# Nanobody substitutions on a helical face of a peptidylprolyl isomerase

The nanobody covered a mostly helical surface of a peptidylprolyl isomerase from ray-finned fish (Actinopteri), where nonpolar side chains lay among polar and charged ones. All structures and binding outcomes here came from computer predictions of the interface, not from measurements.

Target sequence: MGDPDIPACSPLLYQLQLLDIREKPDPLDLLISDRIRIGNQKRERGNFFFQREEFVMAAQSYCMALHVLTTQTRAGESTRVAEHEEVQECRVKCLNNLAATQMKLEHVDEALLTCQDVLFLDPLNVKALFRKGKLLSDKGEYQEAMETLKKALRLEPSTKVGLRPTLFEYFKIHLCTLVQKSLKGYNGKECLILFNK

Starting nanobody: QVQLQESGGGLVQAGGSLRLSCAASGSTFSLYNVGWYRQAPGKQRELLASINLYGSTDYADSVKDRFTISRDNAKNTVYLQINSLKPEDTAVYYCNSTFPYSTRGALDYWGQGTQVTVSS

Modelled complex:
């Protein structure tokens, strides 16, 4: 009975398991391959919450992913071109999803900065351009919104831009409304002709 | 847009305690780093305590054993418990929230401050 090799349910083993309170690893202590893996896991958790319309939890998950992906390690780290590109690709995905989530939360200023971070990493990101244009319009920055949306439309004029085709046409009409507010004598048909060229 | 409102300040005797609150509207504190600062007349504003989105806390050495920062996400509120108060703790206390992921600009939100006065 006093055999200390009794497994699993022994009080001593239970105490050792409680004393092995695992602290979350500091991102500075992770290899780049682990940072990519954990970053993807957090992004996927964010997607799960986003689909359930739990936008606070989604935003938190994307922020955690970005924290892991943007913190430099202290250990000597071998960084190949492919690993750097994979980190950057994951960061762009997280930032885009974070911007969409911040828009759902009506955190307009944060979403605009997040879109600018996407465009710093990927200047031709069509989703970020559309989101930036809408956010600028919401803030009343109509001239900049027009130029931003025109750039997005030129890059992906009619197809799989990450927006539904009817929403894409809705943004064209919204852009023409902005032009009409900014330029007297301009009408919606003239604006649509400009963007359909 | 984001509004921060501090409360809980007032006049207190040396050795006493106060609990300061910072409530947010237009934002969700669990997405930000939050800090408590103070500024005495004629002095620079100093950081006292911070809590990041992971719940990790940090304290200035001058207040480390007397002040405690905490967060209640359900109430969207951050607290600063300030104990063993001394007359030199007299200052306006400010709440700040900072968006931690933007490198293209800073989003710092500040409350209006709450006065803490410690009498001897």
């Amino acid at each position: 009975m006093g055999d200390p090799d009794i497994p699993a349910c022994s009080p001593l083993l239970y105490q050792l398991q409680l004393l092995d309170i695992r602290e979350k690893p500091d991102p500075l202590d992770l290899l780049i391959s682990d940072r990519i893996r954990i970053g993807n896991q957090k992004r996927e958790r964010g997607n799960f919450f986003f689909q359930r319309e739990e936008f606070v939890m989604a935003a938190q998950s994307y922020c955690m992913a970005l924290h892991v992906l943007t913190t430099q390690t202290r250990a000597g780290e071998s960084t190949r071109v492919a690993e750097h590109e994979e980190v950057q690709e994951c960061r762009v995905k997280c930032l885009n999803n974070l911007a969409a989530t911040q828009m759902k939360l009506e955190h307009v200023d944060e979403a605009l900065l997040t879109c600018q971070d996407v465009l710093f990493l990927d200047p031709l990101n069509v989703k970020a351009l559309f989101r930036k244009g809408k956010l600028l319009s919401d803030k009343g920055e109509y001239q900049e919104a027009m130029e931003t949306l025109k750039k997005a439309l030129r890059l992906e004029p009619s197809t799989k831009v990450g927006l539904r085709p009817t929403l894409f046409e809705y943004f064209k009409i919204h852009l023409c409304t902005l032009v009409q507010k900014s330029l007297k004598g301009y009408n919606g048909k003239e604006c649509l002709i400009l963007f359909n060229k | 847009q984001v509004q921060l409102q501090e409360s809980g300040g007032g006049l207190v005797q040396a050795g006493g305690s106060l609990r300061l609150s910072c409530a947010a509207s237009g934002s969700t504190f669990s997405l930000y780093n939050v800090g408590w600062y103070r500024q005495a007349p004629g002095k620079q504003r100093e950081l006292l305590a911070s809590i990041n989105l992971y719940g990790s806390t940090d304290y200035a050495d001058s207040v480390k054993d007397r002040f405690t920062i905490s967060r209640d996400n359900a109430k969207n509120t951050v607290y600063l418990q300030i104990n063993s108060l001394k007359p030199e703790d007299t200052a306006v206390y400010y709440c700040n929230s900072t968006f931690p992921y933007s490198t293209r600009g800073a989003l710092d939100y500040w409350g209006q401050g709450t006065q803490v006065t410690v009498s001897s």

Residues were numbered sequentially along each chain, without an antibody numbering scheme. Each variant carried one substitution in the binder and was compared with the parent, the best design up to that point.

## Arginine 104 to aspartate

The binder's Arg104, in CDR3, lay against the target's Gln116 and Phe120. With aspartate there, computed binding went down, and the variant could not be placed reliably. A short, negative side chain probably covered Phe120 poorly and may have been repelled by the target's nearby Asp117.

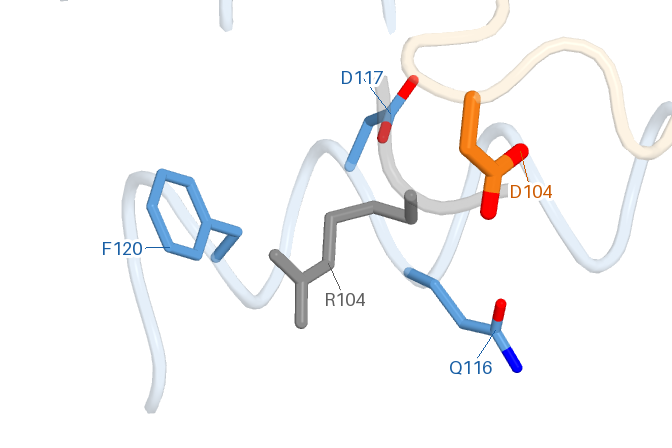
Arginine 104 to aspartate, overlaid on the parent's pose near Gln116, Asp117 and Phe120, with the old side chain gray, the new one orange and target residues blue. Each close-up shows one of several predicted models, with close polar atoms joined by dashes; only those that persist from model to model count as bonds in the text.

## Tyrosine 54 to histidine

In CDR2, Tyr54 rested on the target's Met64 and His67 and hydrogen-bonded to the Met64 backbone. Histidine lowered computed binding and left the binder's position uncertain. Its smaller, more polar ring may have been a poor partner for methionine.

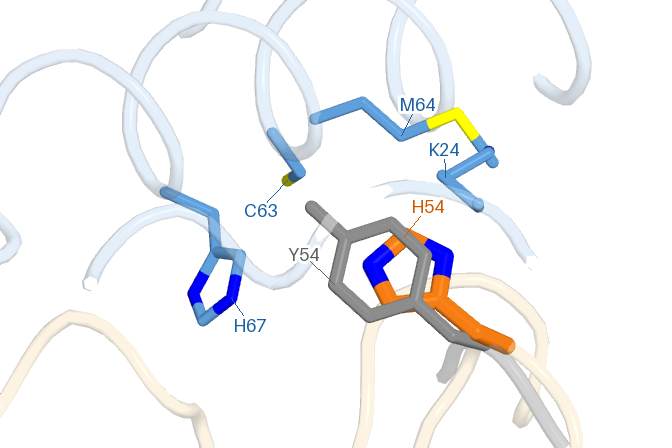
Tyrosine 54 to histidine, overlaid on the parent's pose near target Cys63, Met64 and His67.

## Phenylalanine 99 to isoleucine

Phe99 of CDR3 contacted the target's Glu110. Computed binding fell with isoleucine, and no dependable arrangement emerged. Both residues are hydrophobic, so the ring's size or flatness probably mattered.

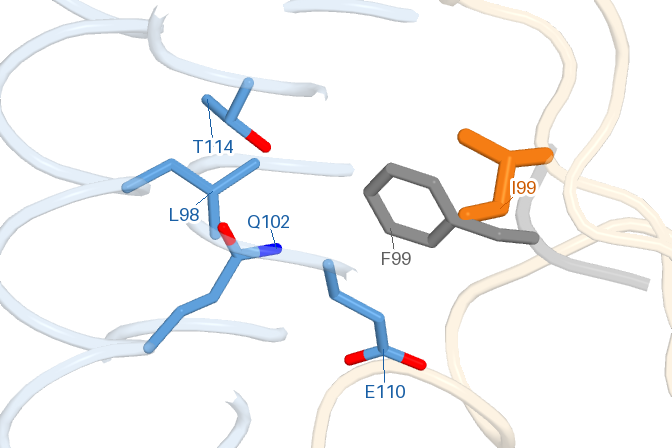
Phenylalanine 99 to isoleucine, with target Leu98, Gln102, Glu110 and Thr114.

## Glycine 105 to valine

Gly105, also in CDR3, only grazed the target's Leu113. The valine variant went down in computed binding and had no convincing placement. A branched side chain may have crowded the loop or restricted a turn that glycine allowed.

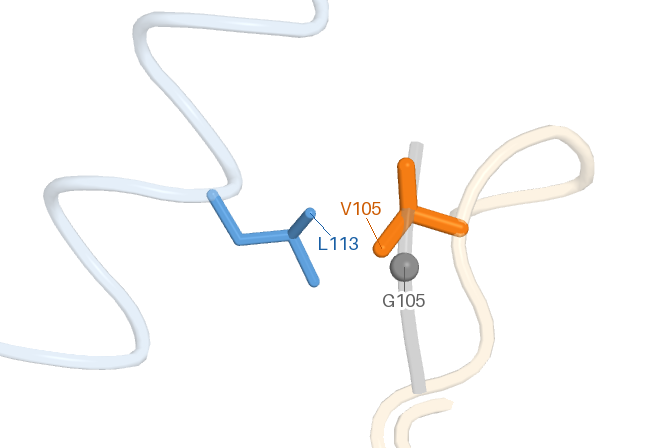
Glycine 105 to valine, beside target Leu113.

## Tyrosine 32 to phenylalanine

Tyr32 in CDR1 touched the target's Glu110 and hydrogen-bonded to it. Removing its hydroxyl brought computed binding down, and the modelled complex became unreliable. Since the ring remained, the likely cost was the bond to the carboxylate.

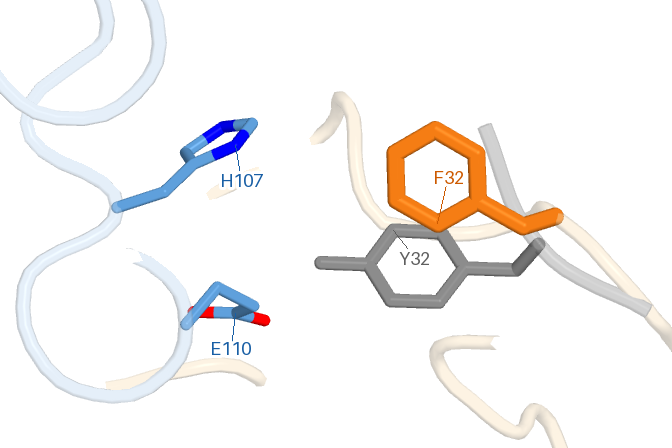
Tyrosine 32 to phenylalanine, overlaid on the parent's pose near target His107 and Glu110.

## Tyrosine 54 to phenylalanine

This substitution removed the hydroxyl from the CDR2 ring that sat against the target's Met64 and His67 and bonded to the Met64 backbone. Computed binding went up, and the variant became the parent.

Phe54 kept both neighbors and added the target's Cys63, although its own hydrogen bond disappeared, as did one between binder Tyr109 and target Glu110. Taken with the histidine variant, this suggested that the patch preferred a nonpolar ring to hydrogen-bonding ability.

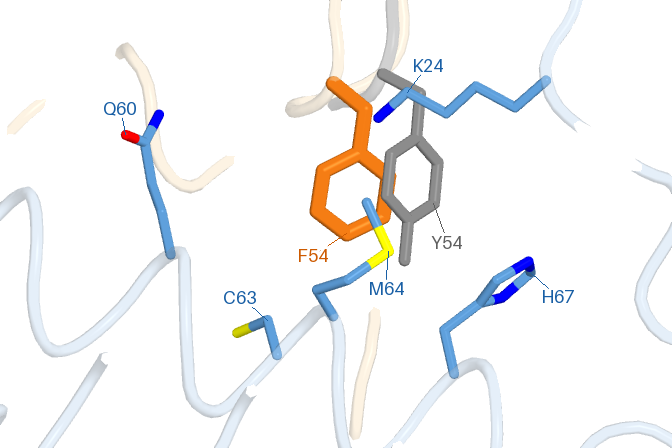
Tyrosine 54 to phenylalanine, with target Cys63, Met64 and His67.

## Tyrosine 101 to proline

Tyr101 in CDR3 lay on the target's Cys63 and Leu66 and hydrogen-bonded to the Cys63 backbone. Proline sent computed binding down, with no trustworthy fit to the target. It lacked tyrosine's reach and may also have distorted the loop.

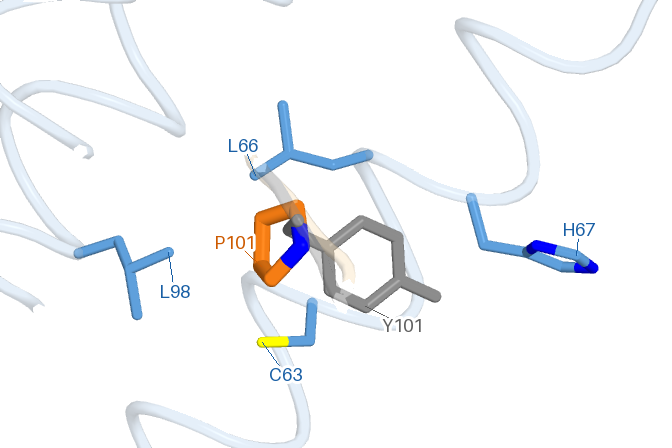
Tyrosine 101 to proline, with target Cys63, Leu66, His67 and Leu98.

## Serine 102 to leucine

The small CDR3 residue Ser102 touched the target's Leu113. Leucine raised computed binding by a large margin and was carried forward.

Leu102 reached both Leu113 and Asp117 of the target, and the binder settled differently. Its Leu31 and Phe99 gained contact with target Cys63, and its Leu53 with Met64. Meanwhile binder Thr28 left Val56, Phe54 left Cys63, and Phe99 left Glu110. Leucine probably covered helix surface that serine had left exposed, though the repositioning may have contributed too.

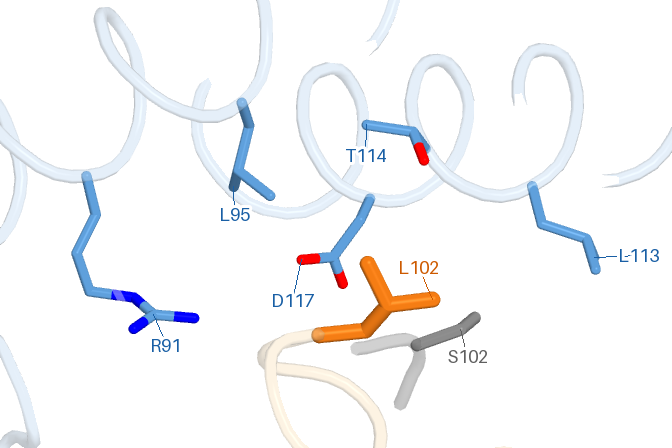
Serine 102 to leucine, with target Leu113, Thr114 and Asp117.

## Serine 56 to glutamate

Ser56 in CDR2 had no consistent partner on the target. Computed binding held about level with glutamate, so the parent stayed. Glu56 found no lasting contact either, suggesting that its charge remained in solvent despite basic target residues nearby.

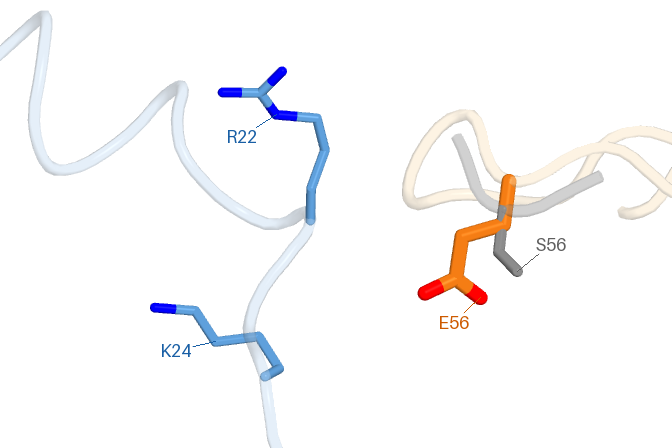
Serine 56 to glutamate, with target Arg22 and Lys24.

## Asparagine 52 to tyrosine

Asn52, another CDR2 residue, likewise made no persistent target contact. With tyrosine, computed binding dropped steeply and the binder could not be positioned with confidence. The contacts did not explain this, although a bulky ring might have disturbed the loop carrying positions 53 and 54.

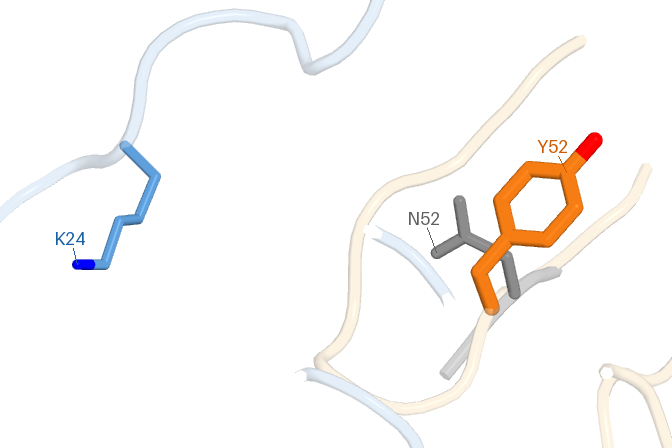
Asparagine 52 to tyrosine, with target Lys24.

## Leucine 107 to tyrosine

Leu107 of CDR3 leaned on the target's Leu113. Tyrosine left computed binding essentially unchanged and was not kept. Tyr107 met the same leucine, while binder Leu53 lost touch with target Met64. Either side chain apparently supplied enough nonpolar surface.

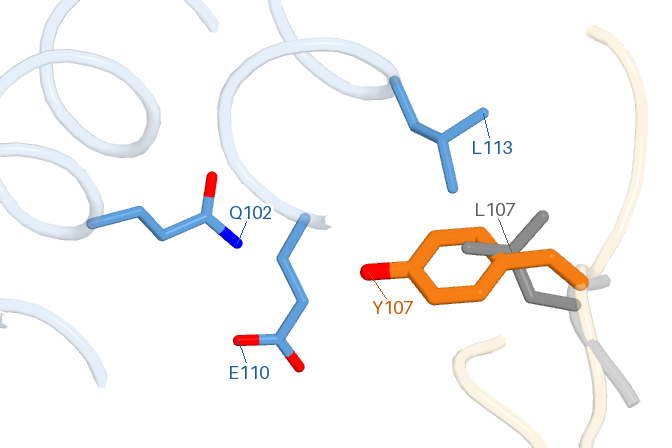
Leucine 107 to tyrosine, with target Gln102, Glu110 and Leu113.

## Threonine 103 to serine

In CDR3, Thr103 hydrogen-bonded to the target's Arg91 and Asp117, also bonded to Asp117 through its backbone, and touched Phe120 and Leu121. Computed binding stayed about the same with serine, and the parent was retained.

Ser103 preserved all these interactions, suggesting that threonine's methyl group was dispensable while a hydroxyl remained. Elsewhere, binder Thr28 regained target Val56, and binder Leu102 lost Leu113.

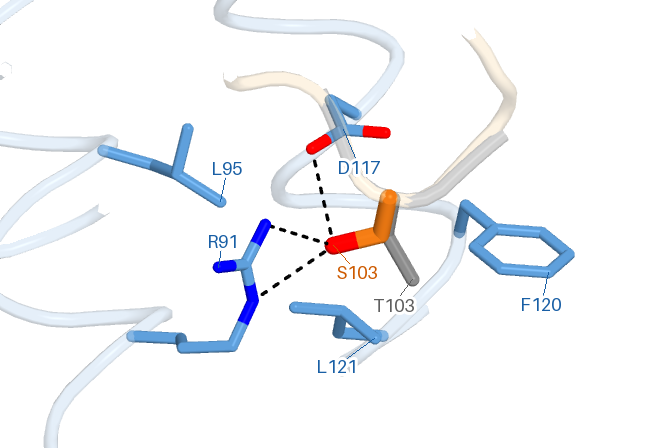
Threonine 103 to serine, with target Arg91, Asp117, Phe120 and Leu121.

## Leucine 53 to methionine

Leu53 in CDR2 sat against the target's Cys63 and Met64. Methionine moved computed binding up, making this variant the new parent.

Met53 contacted only Met64. The binder's framework residue Gln1 gained target Glu110, and its Leu31 lost Cys63. A flexible, unbranched chain may have fitted Met64 more comfortably, but the contacts alone did not account for the gain.

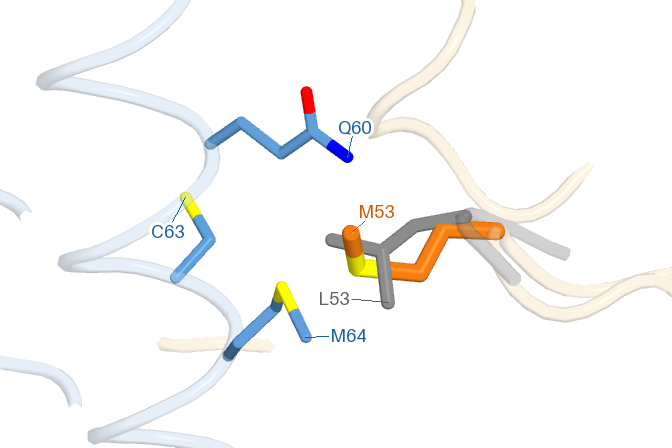
Leucine 53 to methionine, with target Gln60, Cys63 and Met64.

## Tyrosine 101 to histidine

In this parent, Tyr101 lay across the target's Cys63, Leu66 and His67, with its backbone hydrogen-bonded to Arg91. Computed binding went down sharply with histidine.

The binder moved, and His101 instead met the target's Leu113, Thr114 and Asp117, hydrogen-bonding to the last. Binder Leu102 gave up Leu113 and Thr114 for Leu121 and a backbone bond to Asp117, while Met53 traded Met64 for Cys63. The smaller, polar ring seemed unable to hold tyrosine's site, and the new bonds did not compensate.

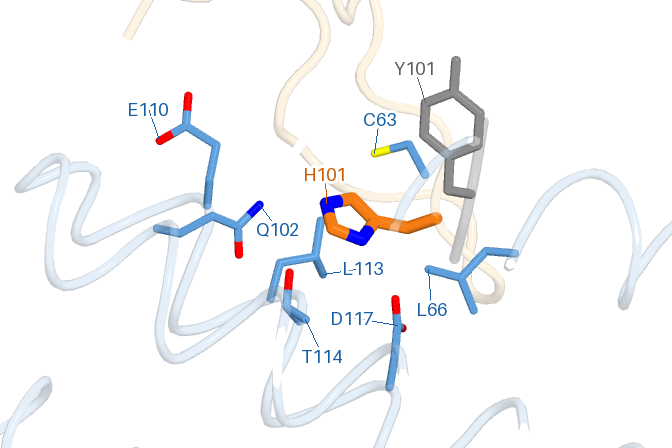
Tyrosine 101 to histidine, with target Cys63, Leu66, Leu113, Thr114 and Asp117.

## Phenylalanine 99 to leucine

Phe99 by then contacted the target's Cys63 and Leu98. Leucine produced a large fall in computed binding.

Leu99 touched Glu110 instead. Binder Tyr101 picked up target Leu98 and hydrogen bonds to Gln102 and Thr114, but lost its backbone bond to Arg91. The binder's Met53 also lost Met64, and its Leu102 lost Thr114. As with isoleucine, an aliphatic chain appeared unable to stand in for the broad ring.

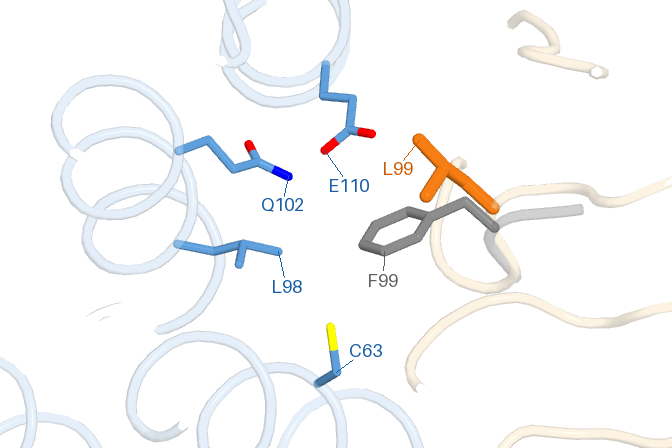
Phenylalanine 99 to leucine, with target Cys63, Leu98, Gln102 and Glu110.

## Leucine 102 to valine

Leu102 spanned the target's Leu113, Thr114 and Asp117. When it was shortened to valine, computed binding fell a long way.

Val102 reached only Leu113, and the binder was displaced. Its Met53 moved from target Met64 to Gln60 and Cys63, and its Gln1 left His107 and Glu110. Serine had also touched just Leu113, so length, beyond hydrophobicity alone, probably mattered here.

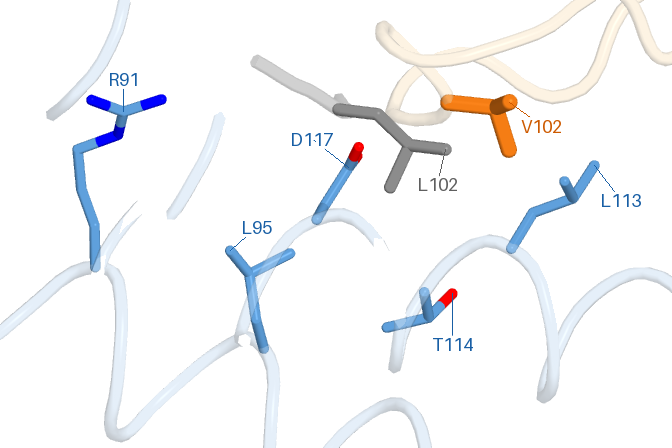
Leucine 102 to valine, with target Leu113, Thr114 and Asp117.

## Tyrosine 101 to valine

Valine replaced the tyrosine that covered the target's Cys63, Leu66 and His67 and made a backbone bond to Arg91. Computed binding declined greatly.

Val101 kept Cys63 and Leu66 but lost His67 and the Arg91 bond. As the binder reoriented, its Gln1 and Thr28 left target His107, and Gln1 also left Glu110. New contacts from Thr28 to target Val56, Tyr32 to Glu110 and Met53 to Gln60 did not offset this. Like proline and histidine, valine was probably too small for the site.

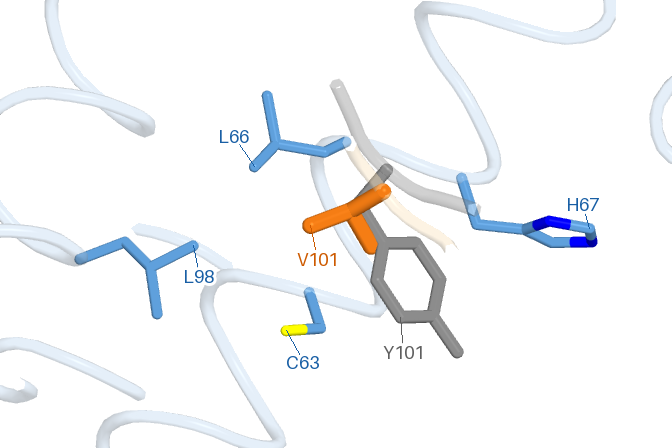
Tyrosine 101 to valine, with target Cys63, Leu66, His67 and Leu98.

## Serine 27 to leucine

Ser27 in CDR1 brushed the target's Val56, Leu105 and His107. Leucine took computed binding down substantially.

Leu27 only skimmed the target's His107 and Glu110. Binder Gln1 lost both of those residues and Thr28 lost His107, while Met53 gained Cys63. The added bulk may have pushed its neighbors off this polar edge.

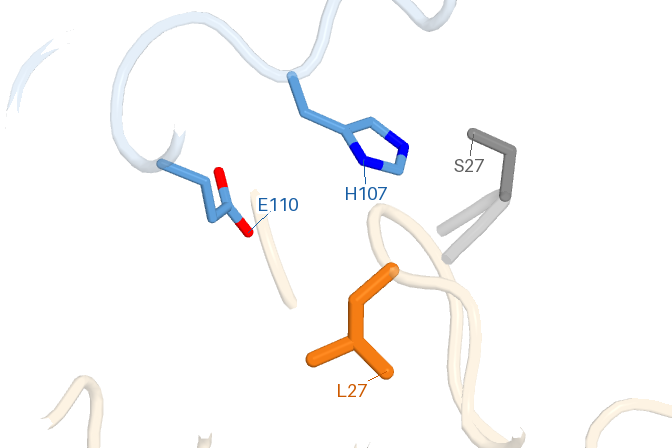
Serine 27 to leucine, with the parent overlaid on the variant's pose near target His107 and Glu110.

## The resulting design

The best design combined tyrosine 54 to phenylalanine, serine 102 to leucine and leucine 53 to methionine. Its computed binding was far above that of the starting nanobody, and its interface was predicted with confidence.

Final nanobody: QVQLQESGGGLVQAGGSLRLSCAASGSTFSLYNVGWYRQAPGKQRELLASINMFGSTDYADSVKDRFTISRDNAKNTVYLQINSLKPEDTAVYYCNSTFPYLTRGALDYWGQGTQVTVSS

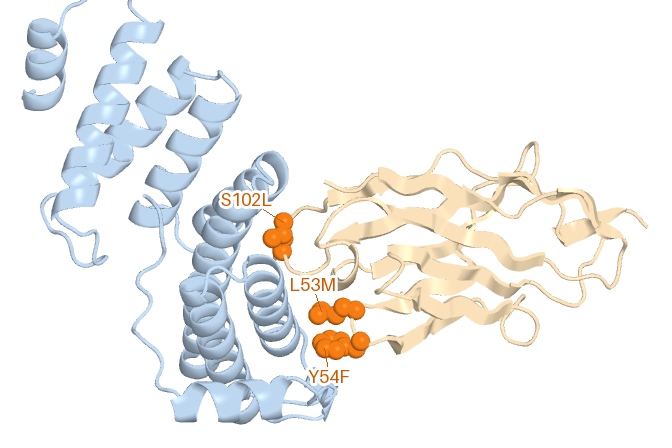
The whole final complex, with the target pale blue, the binder pale orange and the side chains differing from the start as orange spheres.

## What the predictions favored

The predictions favored a CDR3 with large side chains at its center: phenylalanine at 99 against target Cys63 and Leu98, tyrosine at 101 across Cys63, Leu66 and His67, and leucine at 102 along Leu113, Thr114 and Asp117. In CDR2, they preferred nonpolar cover for target Met64, from methionine at 53 and phenylalanine at 54.

Polar groups suited the target's charged residues. The tyrosine hydroxyl at binder position 32 was favored for Glu110, and either threonine or serine at 103 served Arg91 and Asp117. Binder positions 56 and 107 tolerated the substitutions tried without benefit.

The changes to avoid, by these predictions, were smaller side chains at binder positions 99, 101 and 102, histidine at 54, aspartate in place of arginine at 104, and added bulk at 27, 52 or 105.